# A nanobody against a bacterial Suppressor of fused domain protein

Our target is a bacterial Suppressor of fused domain protein, possibly a single domain of it: MSYEEFIKKLGEEEDWAPGWEAIDEVFDELYPNQTPEHFGTNMLKRAIFGGDQYIDGYSVYSSPNGYKHIVTYGMTQLYAEKDSFGGDWSKWGYEMTMKLSAANTDDCMWAIDVLSNLARYTYTTERYFEPYQLIGNKGEPIKGGSDTAITALLTVSDTEAHGIDTVYGRTDFIQLVGITQPEYEMLKSDISKAQEFVEKLREKYPNLETDTDRTESILF

Our starting nanobody is: QWQLVESGGGLVQAGGSLRLSCTASGFTFSFFPMGWYRQTAGNEREWVAFIYLSGRANYADSVEGRFTISRDNAKNTVYLQMNSLKPEDTAVYYCAANGFDLDEGVFHKYWGQGTPVTVSS

Backbone model:
């Protein structure tokens, strides 16, 4: 889209959200004819938080492969913004995803809180995530209110949601993968093992879905 | 300085009720999921209730149906309404905020000092 076409569309469409539409395009291709459940798009909630809530929304899709696929809306430029046209990257350059072996969306709410915290981290420190980074929780469950053996996260490029070019620049998708404390310690001591670890984990979880019932660790 | 201060504990008869409060200062309360935990002598802290940013709550099996967690972001306060109390609910009750440690790049739990609850038979 040219700058002239962009400015014309800004003038013609009051509620145009090109970054939001780009995220939806990726996920509509993955999950055709599915209306996801939405959370956190409540403008009153953002006003109550004083504008410090950095994620505008979350969509939860149900994969035919038996997992929930969560995507954030707010790490990239979502809305019509004249001064954002033509960048290399849309804001932070990615939205975050998680895939959960969960029976329903209510079982995913802990993950939305995790993603909200990670967004706040990036926005307040200007430290963004890349694939093959570790996020620990001092050996405690990453799911609040549980005793899961999943105590940490590994970042990867989303196995299914590939990046897309937007009028604001590139938008990629970074998936957060739940790992056990022994796995976290192994990878923390030698991150060069991360690719082989992911290959082994995909033997049981082909799209790196997080199973909070998993207790066995992949160690080598 | 992050501070969590619990109040509302005390002695109560079995079948009675108490309402615990936990007031936060030194951080933006509305950005953190909050939980209640309890500890009896000689045991590890056990999770009791958790409230997500969405306002949805989750409970340990032993208290579900009797306890209710809620939050008031305007007052930086989380509550635990405890009904139908049993002697087995006797413990020191702690609130916790789940935060992200910016210096270490990890999640971290911040604890209050605790408020004792005694349920007599």
């Amino acid at each position: 889209m040219s700058y002239e076409e962009f400015i014309k569309k800004l003038g013609e469409e009051e509620d145009w959200a090109p970054g939001w539409e780009a995220i939806d395009e990726v996920f509509d291709e993955l999950y055709p004819n599915q209306t996801p459940e939405h959370f956190g798009t409540n403008m009153l909630k953002r006003a109550i938080f004083g504008g410090d809530q950095y994620i505008d929304g979350y969509s939860v899709y149900s994969s035919p492969n038996g997992y929930k696929h969560i995507v954030t809306y707010g790490m990239t430029q979502l809305y019509a913004e004249k001064d954002s046209f033509g960048g290399d990257w849309s804001k932070w350059g990615y939205e975050m995803t998680m895939k959960l072996s969960a029976a329903n969306t209510d079982d995913c709410m802990w993950a939305i809180d995790v993603l909200s915290n990670l967004a706040r981290y990036t926005y307040t420190t200007e430290r963004y995530f890349e694939p093959y980074q570790l996020i620990g929780n001092k050996g405690e469950p990453i799911k609040g209110g549980s005793d899961t053996a999943i105590t940490a996260l590994l970042t990867v490029s989303d196995t299914e949601a590939h990046g897309i070019d937007t009028v604001y620049g590139r938008t990629d998708f970074i998936q957060l993968v739940g790992i056990t404390q022994p796995e976290y310690e192994m990878l923390k001591s030698d991150i060069s093992k991360a690719q082989e670890f992911v290959e082994k984990l995909r033997e049981k979880y082909p799209n790196l879905e997080t199973d909070t019932d998993r207790t066995e660790s992949i160690l080598f | 300085q992050w501070q969590l201060v619990e109040s509302g504990g005390g002695l109560v008869q079995a079948g009675g009720s108490l309402r615990l409060s936990c007031t936060a200062s030194g951080f933006t309360f509305s950005f953190f999921p909050m939980g209640w935990y309890r500890q009896t002598a000689g045991n590890e802290r056990e999770w009791v209730a958790f409230i997500y940013l969405s306002g949805r709550a989750n409970y340990a099996d032993s208290v579900e149906g009797r306890f209710t967690i809620s939050r008031d972001n305007a007052k930086n306060t989380v509550y635990l309404q405890m009904n139908s109390l049993k002697p087995e609910d006797t413990a020191v009750y702690y609130c916790a905020a789940n935060g992200f440690d910016l210096d270490e790049g990890v999640f971290h739990k911040y604890w209050g000092q605790g408020t004792p609850v005694t349920v007599s038979s």

The site on the target combines a helical face running from Asp106 to Thr125, a strand carrying Ile135 and Gly136, and a loop from Asn137 to Asp147. A further patch lies around Phe49.

Every structure and binding effect here is a computer prediction, with nothing measured. Residues are numbered sequentially along each chain, without an antibody scheme. We compare each candidate with the parent, meaning the best design so far.

## The binder's CDR loops

We begin in CDR3, with threonine in place of Phe107. The starting nanobody cannot be placed reliably on the target, so we cannot say what its residues touch. The candidate ranks worse, and its own placement is uncertain too.

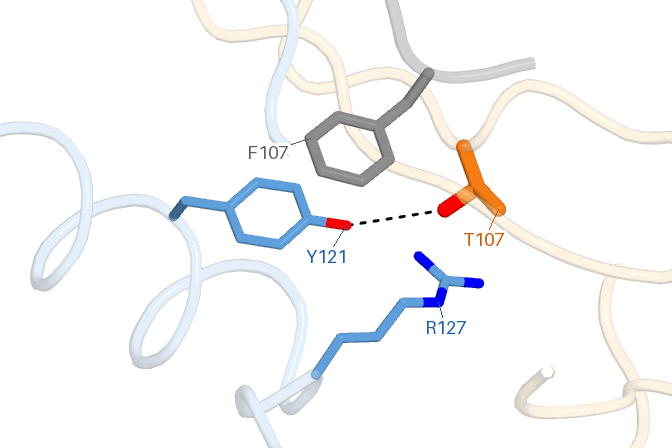
Threonine (orange) in place of Phe107 (gray), with the old binder laid onto the new pose, near target Tyr121 and Arg127 (blue). These views use one predicted model apiece and draw its polar contacts as dashes; a bond that most other predictions lack is treated as absent in the text.

Next come lysine in place of Leu53, tyrosine in place of Arg56 and serine in place of Phe107. This combination is inferior by the score, with no dependable contacts to tell us why.

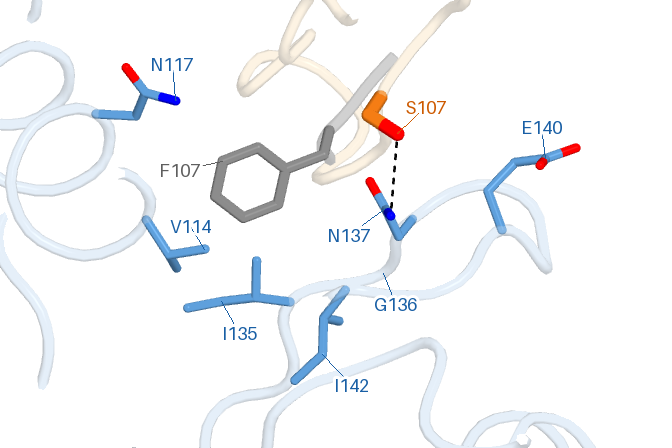
Serine in place of Phe107, with target Val114, Ile135 and Ile142.

Now take isoleucine in place of Leu53, in CDR2. The edit is predicted to weaken binding, and the pose remains unsettled.

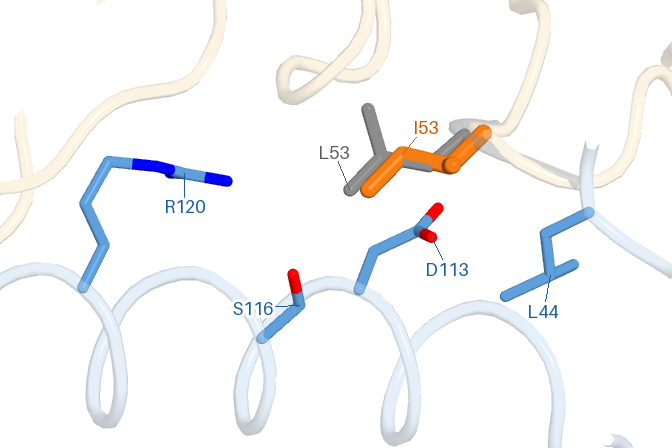
Isoleucine in place of Leu53, with target Asp113, Ser116 and Arg120.

One position earlier, we have glutamate in place of Tyr52. It ranks worse, again without a trustworthy structure to interpret.

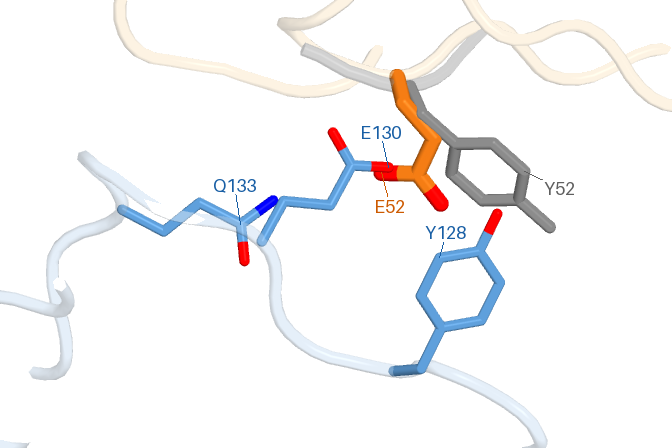
Glutamate in place of Tyr52, with the old binder laid onto the new pose, near target Tyr128, Glu130 and Gln133.

The next candidate has serine in place of Pro33 in CDR1, plus glutamate in place of Val106 and valine in place of His108 in CDR3. It is predicted to bind far more tightly and becomes the parent, carrying all three edits forward.

We now have a credible pose. Glu106 rests against target Gly136, forms a salt bridge with Lys138 and hydrogen-bonds to Tyr184. Ser33 only brushes target Asp113, as Val108 does target Asn137. The glutamate's pairing is a tempting explanation, but losing proline may also relax CDR1, and we cannot separate the contributions.

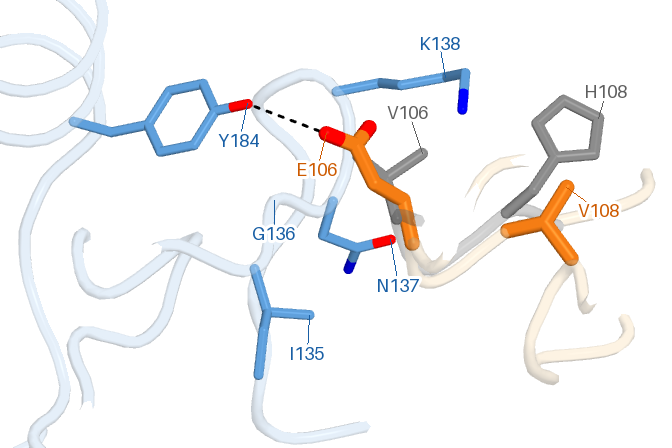
Glutamate in place of Val106 and valine in place of His108, with target Gly136, Asn137, Lys138 and Tyr184.

## CDR2, between the target's glycine loop and Phe49

Consider serine in place of Phe50, whose ring lies against target Gly144 and Gly145. This candidate ranks far worse. Serine hardly reaches Gly144, and although binder Tyr37 picks up contact with Gly145, binder Tyr52 loses its hydrogen bond to the Gly144 backbone. Binder Lys109 also loses its salt bridge to target Glu140. Glycines leave their backbone exposed, and a broad ring probably suits that surface.

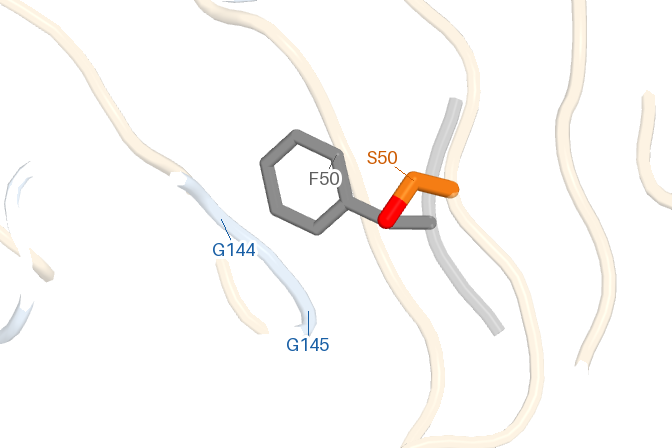
Serine in place of Phe50, with target Gly144 and Gly145.

Now we combine tyrosine in place of Ser30, arginine in place of Leu53 and phenylalanine in place of Gly55. In the parent, Leu53 packs against target Phe49 and Asp113, and its backbone hydrogen-bonds to Asp113. Ser30 skims target Phe49 and Gly50, and Gly55 skims Ile48.

The set is predicted to diminish binding greatly. Tyr30 hydrogen-bonds to target Gln53, Arg53 reaches target Ser116 but leaves Phe49, and Phe55 finds no lasting partner. Lost hydrophobic packing may matter, though any of the edits could contribute.

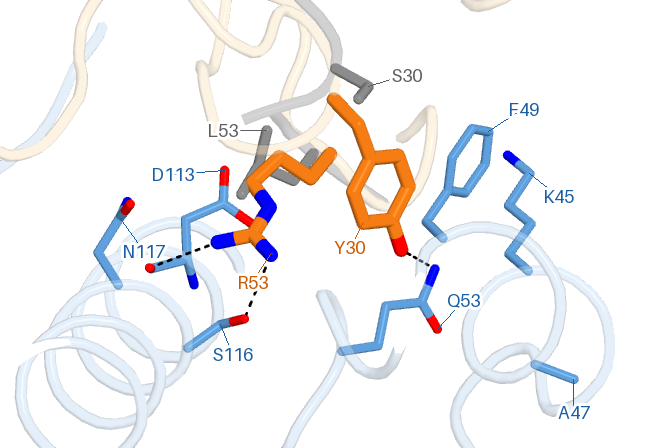
Arginine in place of Leu53 and tyrosine in place of Ser30, with target Phe49, Gln53, Asp113 and Ser116.

What about isoleucine in place of Leu53 on this parent, against the same Phe49 and Asp113? It ranks worse. Isoleucine keeps leucine's contacts, and binder Ser54 even gains packing on target Phe49, so the contacts do not explain the result.

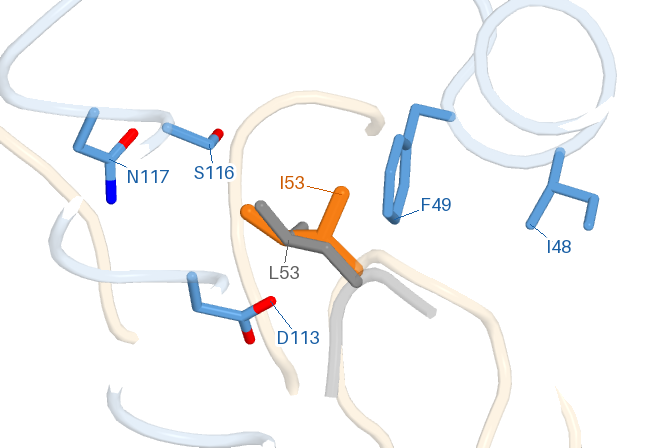
Isoleucine in place of Leu53, with target Ile48, Phe49 and Asp113.

## Along the target's helical face

Here we have methionine in place of Tyr52, serine in place of Asn98 and valine in place of Leu102. Tyr52 sits against target Met109, Trp110, Asp113 and Gly144, hydrogen-bonding to that glycine's backbone. Asn98 grazes Gly144, and Leu102 leans on target Tyr121. The candidate is far inferior by the score and has no reliable pose. Losing the tyrosine is a plausible cause, but it is not isolated here.

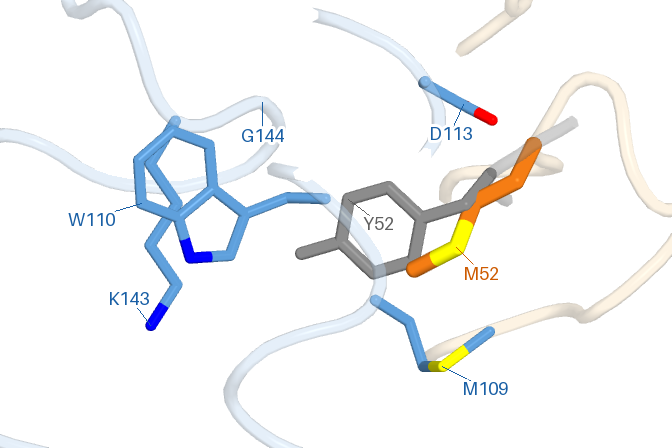
Methionine in place of Tyr52, with target Met109, Trp110, Asp113 and Gly144.

Next is tryptophan in place of Phe100, a CDR3 residue nestled among target Asn117, Leu118, Tyr121 and Ile135. Binding is predicted to be much weaker, and the nanobody can no longer be placed with confidence. The larger ring may simply not fit.

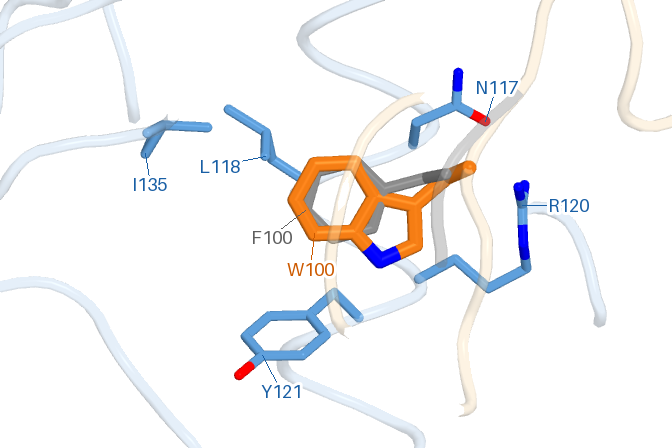
Tryptophan in place of Phe100, with target Asn117, Leu118, Tyr121 and Ile135.

We return to the contact with target Phe49 and Asp113, this time with only arginine in place of Leu53. It ranks far worse. Arginine forms a salt bridge with Asp113 and hydrogen-bonds to its backbone and to Ser116, while binder Ser33 also bonds to Asp113. However, the Phe49 packing disappears, the new positive charge sits near target Arg120, and binder Tyr52 loses its bond to Gly144. Those costs apparently outweigh the added polar contacts.

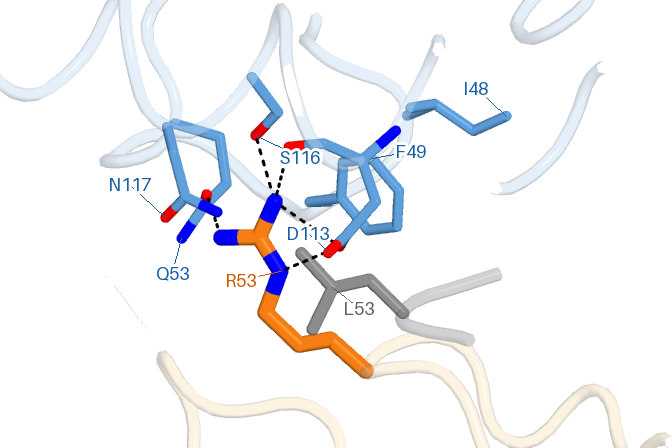
Arginine in place of Leu53, with target Phe49, Asp113 and Ser116.

Valine in place of Tyr52 changes just the residue that spans the target's helix and Gly144. This edit is predicted to weaken binding sharply, leaving no dependable pose. Valine probably lacks the reach to bridge those surfaces, and it has no hydroxyl for the hydrogen bond.

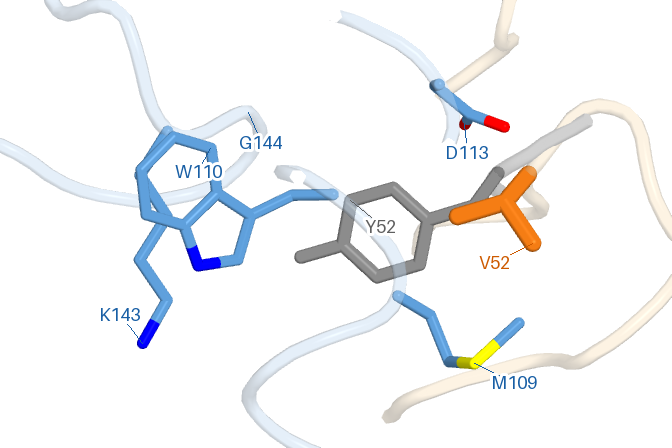
Valine in place of Tyr52, with target Met109, Trp110 and Gly144.

## Across the CDR2 and CDR3 contacts

Another candidate brings threonine in place of Phe50, methionine in place of Ser54 and valine in place of Gly105. Phe50 covers target Gly144 and Gly145. Ser54 lightly touches target Ile48, Met109 and Asp113, while Gly105 just meets Tyr121 and Ile135.

By the score, this one is far inferior. Met54 packs against target Phe39 and Tyr58, and Val105 against Tyr121, but Thr50 makes no steady contact. Among other shifts, binder Tyr52 and Glu106 lose their hydrogen bonds to target Gly144 and Tyr184. The pattern recalls serine at position 50, although we cannot blame threonine alone.

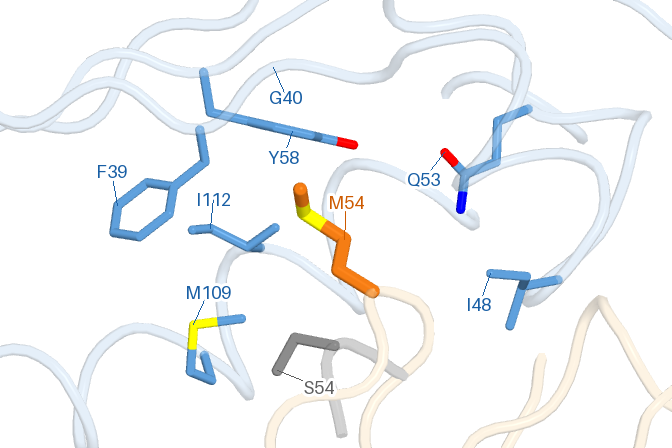
Methionine in place of Ser54, with target Phe39, Ile48, Tyr58 and Met109.

Now take aspartate in place of Ser30, histidine in place of Leu53 and leucine in place of Phe107. Ser30 and Leu53 both lie by target Phe49. Phe107 sits among target Val114, Leu118, Ile135, Asn137, Ile142 and Leu153, with a backbone-to-backbone hydrogen bond to Gly136. The candidate is predicted to bind far more weakly. Its pose is too uncertain to show which edit is responsible.

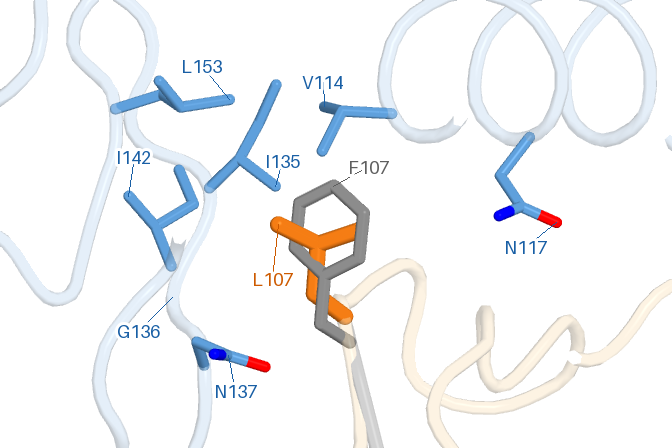
Leucine in place of Phe107, with target Val114, Ile135, Ile142 and Leu153.

Asparagine in place of Tyr52 puts a polar amide where the ring meets target Met109, Trp110, Asp113 and Gly144. It ranks far worse, with no convincing placement. Together with the valine and methionine candidates, this suggests that neither polarity nor hydrophobicity alone replaces a ring tipped with a hydroxyl.

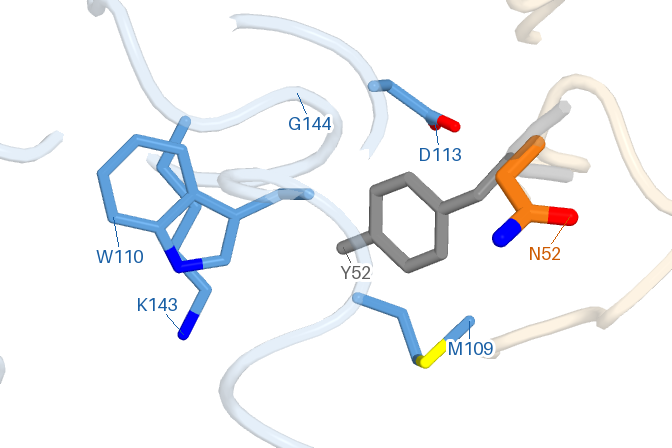
Asparagine in place of Tyr52, with target Met109, Trp110 and Gly144.

Farther along CDR2, we have valine in place of Arg56. The arginine packs against target Asp106 and Met109 and forms a salt bridge with Asp106. The edit is predicted to boost binding, and this candidate becomes the parent.

Valine keeps the packing without the salt bridge. Binder Phe31 gains contact with target Asp52, and binder Asn58 hydrogen-bonds to the backbone of target Gly145, while Tyr52 loses its packing on Asp113. Perhaps a compact side chain lets the loop settle better, and the salt bridge was contributing little.

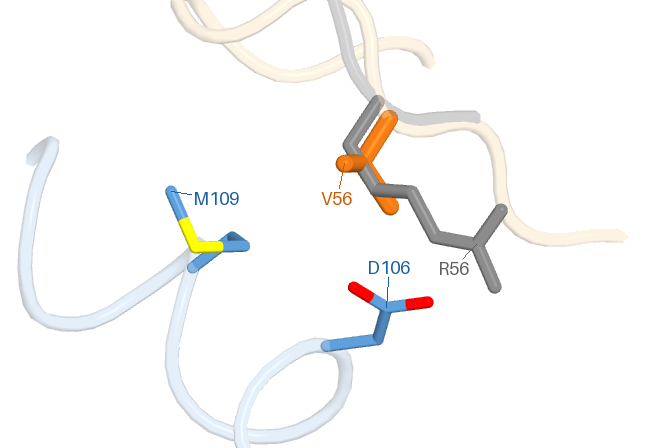
Valine in place of Arg56, with target Asp106 and Met109.

On this parent comes leucine in place of Phe107, whose ring occupies the largely hydrophobic pocket beside target Ile135. The candidate ranks about the same, so the parent stays. Leucine keeps the backbone bond to Gly136 and much of the packing, but misses target Leu118 and Leu153. The backbone of binder Val108 gains a hydrogen bond to target Asn137, while binder Phe100 loses Ile135 and Glu106 loses its salt bridge. The pocket seems to tolerate leucine, which points toward the edits at 30 or 53 in the earlier combination, though that parent differed.

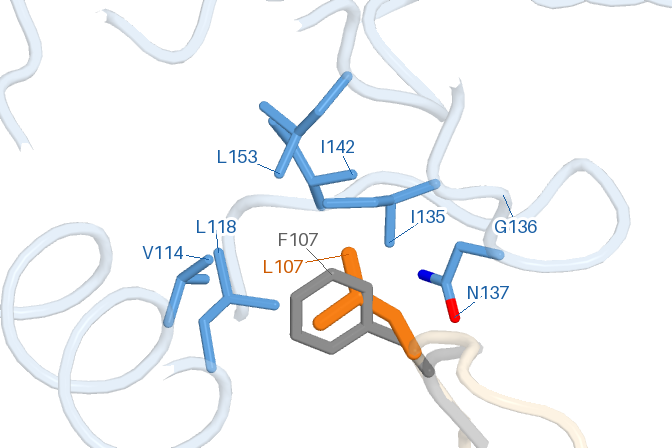
Leucine in place of Phe107, with target Val114, Leu118, Ile135, Gly136 and Leu153.

## The whole interface

The best design ranks far better than the start and has a confidently predicted interface. It carries serine in place of Pro33, valine in place of Arg56, glutamate in place of Val106 and valine in place of His108.

Its sequence is: QWQLVESGGGLVQAGGSLRLSCTASGFTFSFFSMGWYRQTAGNEREWVAFIYLSGVANYADSVEGRFTISRDNAKNTVYLQMNSLKPEDTAVYYCAANGFDLDEGEFVKYWGQGTPVTVSS

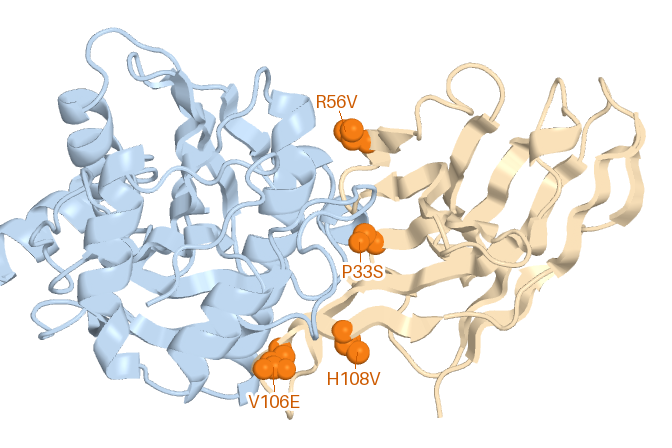
The final complex, with the target pale blue, the binder pale orange and side chains that differ from the start as orange spheres.

So what does this target want? In CDR2, the predictions favor an aromatic ring at 50 over the target's glycine loop, tyrosine at 52 bridging that loop and the helix, leucine at 53 against target Phe49, and compact valine at 56.

In CDR3, they favor phenylalanine at 100 and a hydrophobic residue, phenylalanine or leucine, at 107. Glu106 is favored as a set with Ser33 and Val108. Complementary charges border this core in the model, with binder Glu104 and Glu106 meeting target Lys138, and binder Lys109 meeting target Glu140.

The predictions argue against small polar residues at 50, replacing Tyr52, enlarging Phe100 to tryptophan, and putting arginine at 53 near target Arg120. On this surface, they favor keeping well-fitted packing over trading it for extra polar contacts.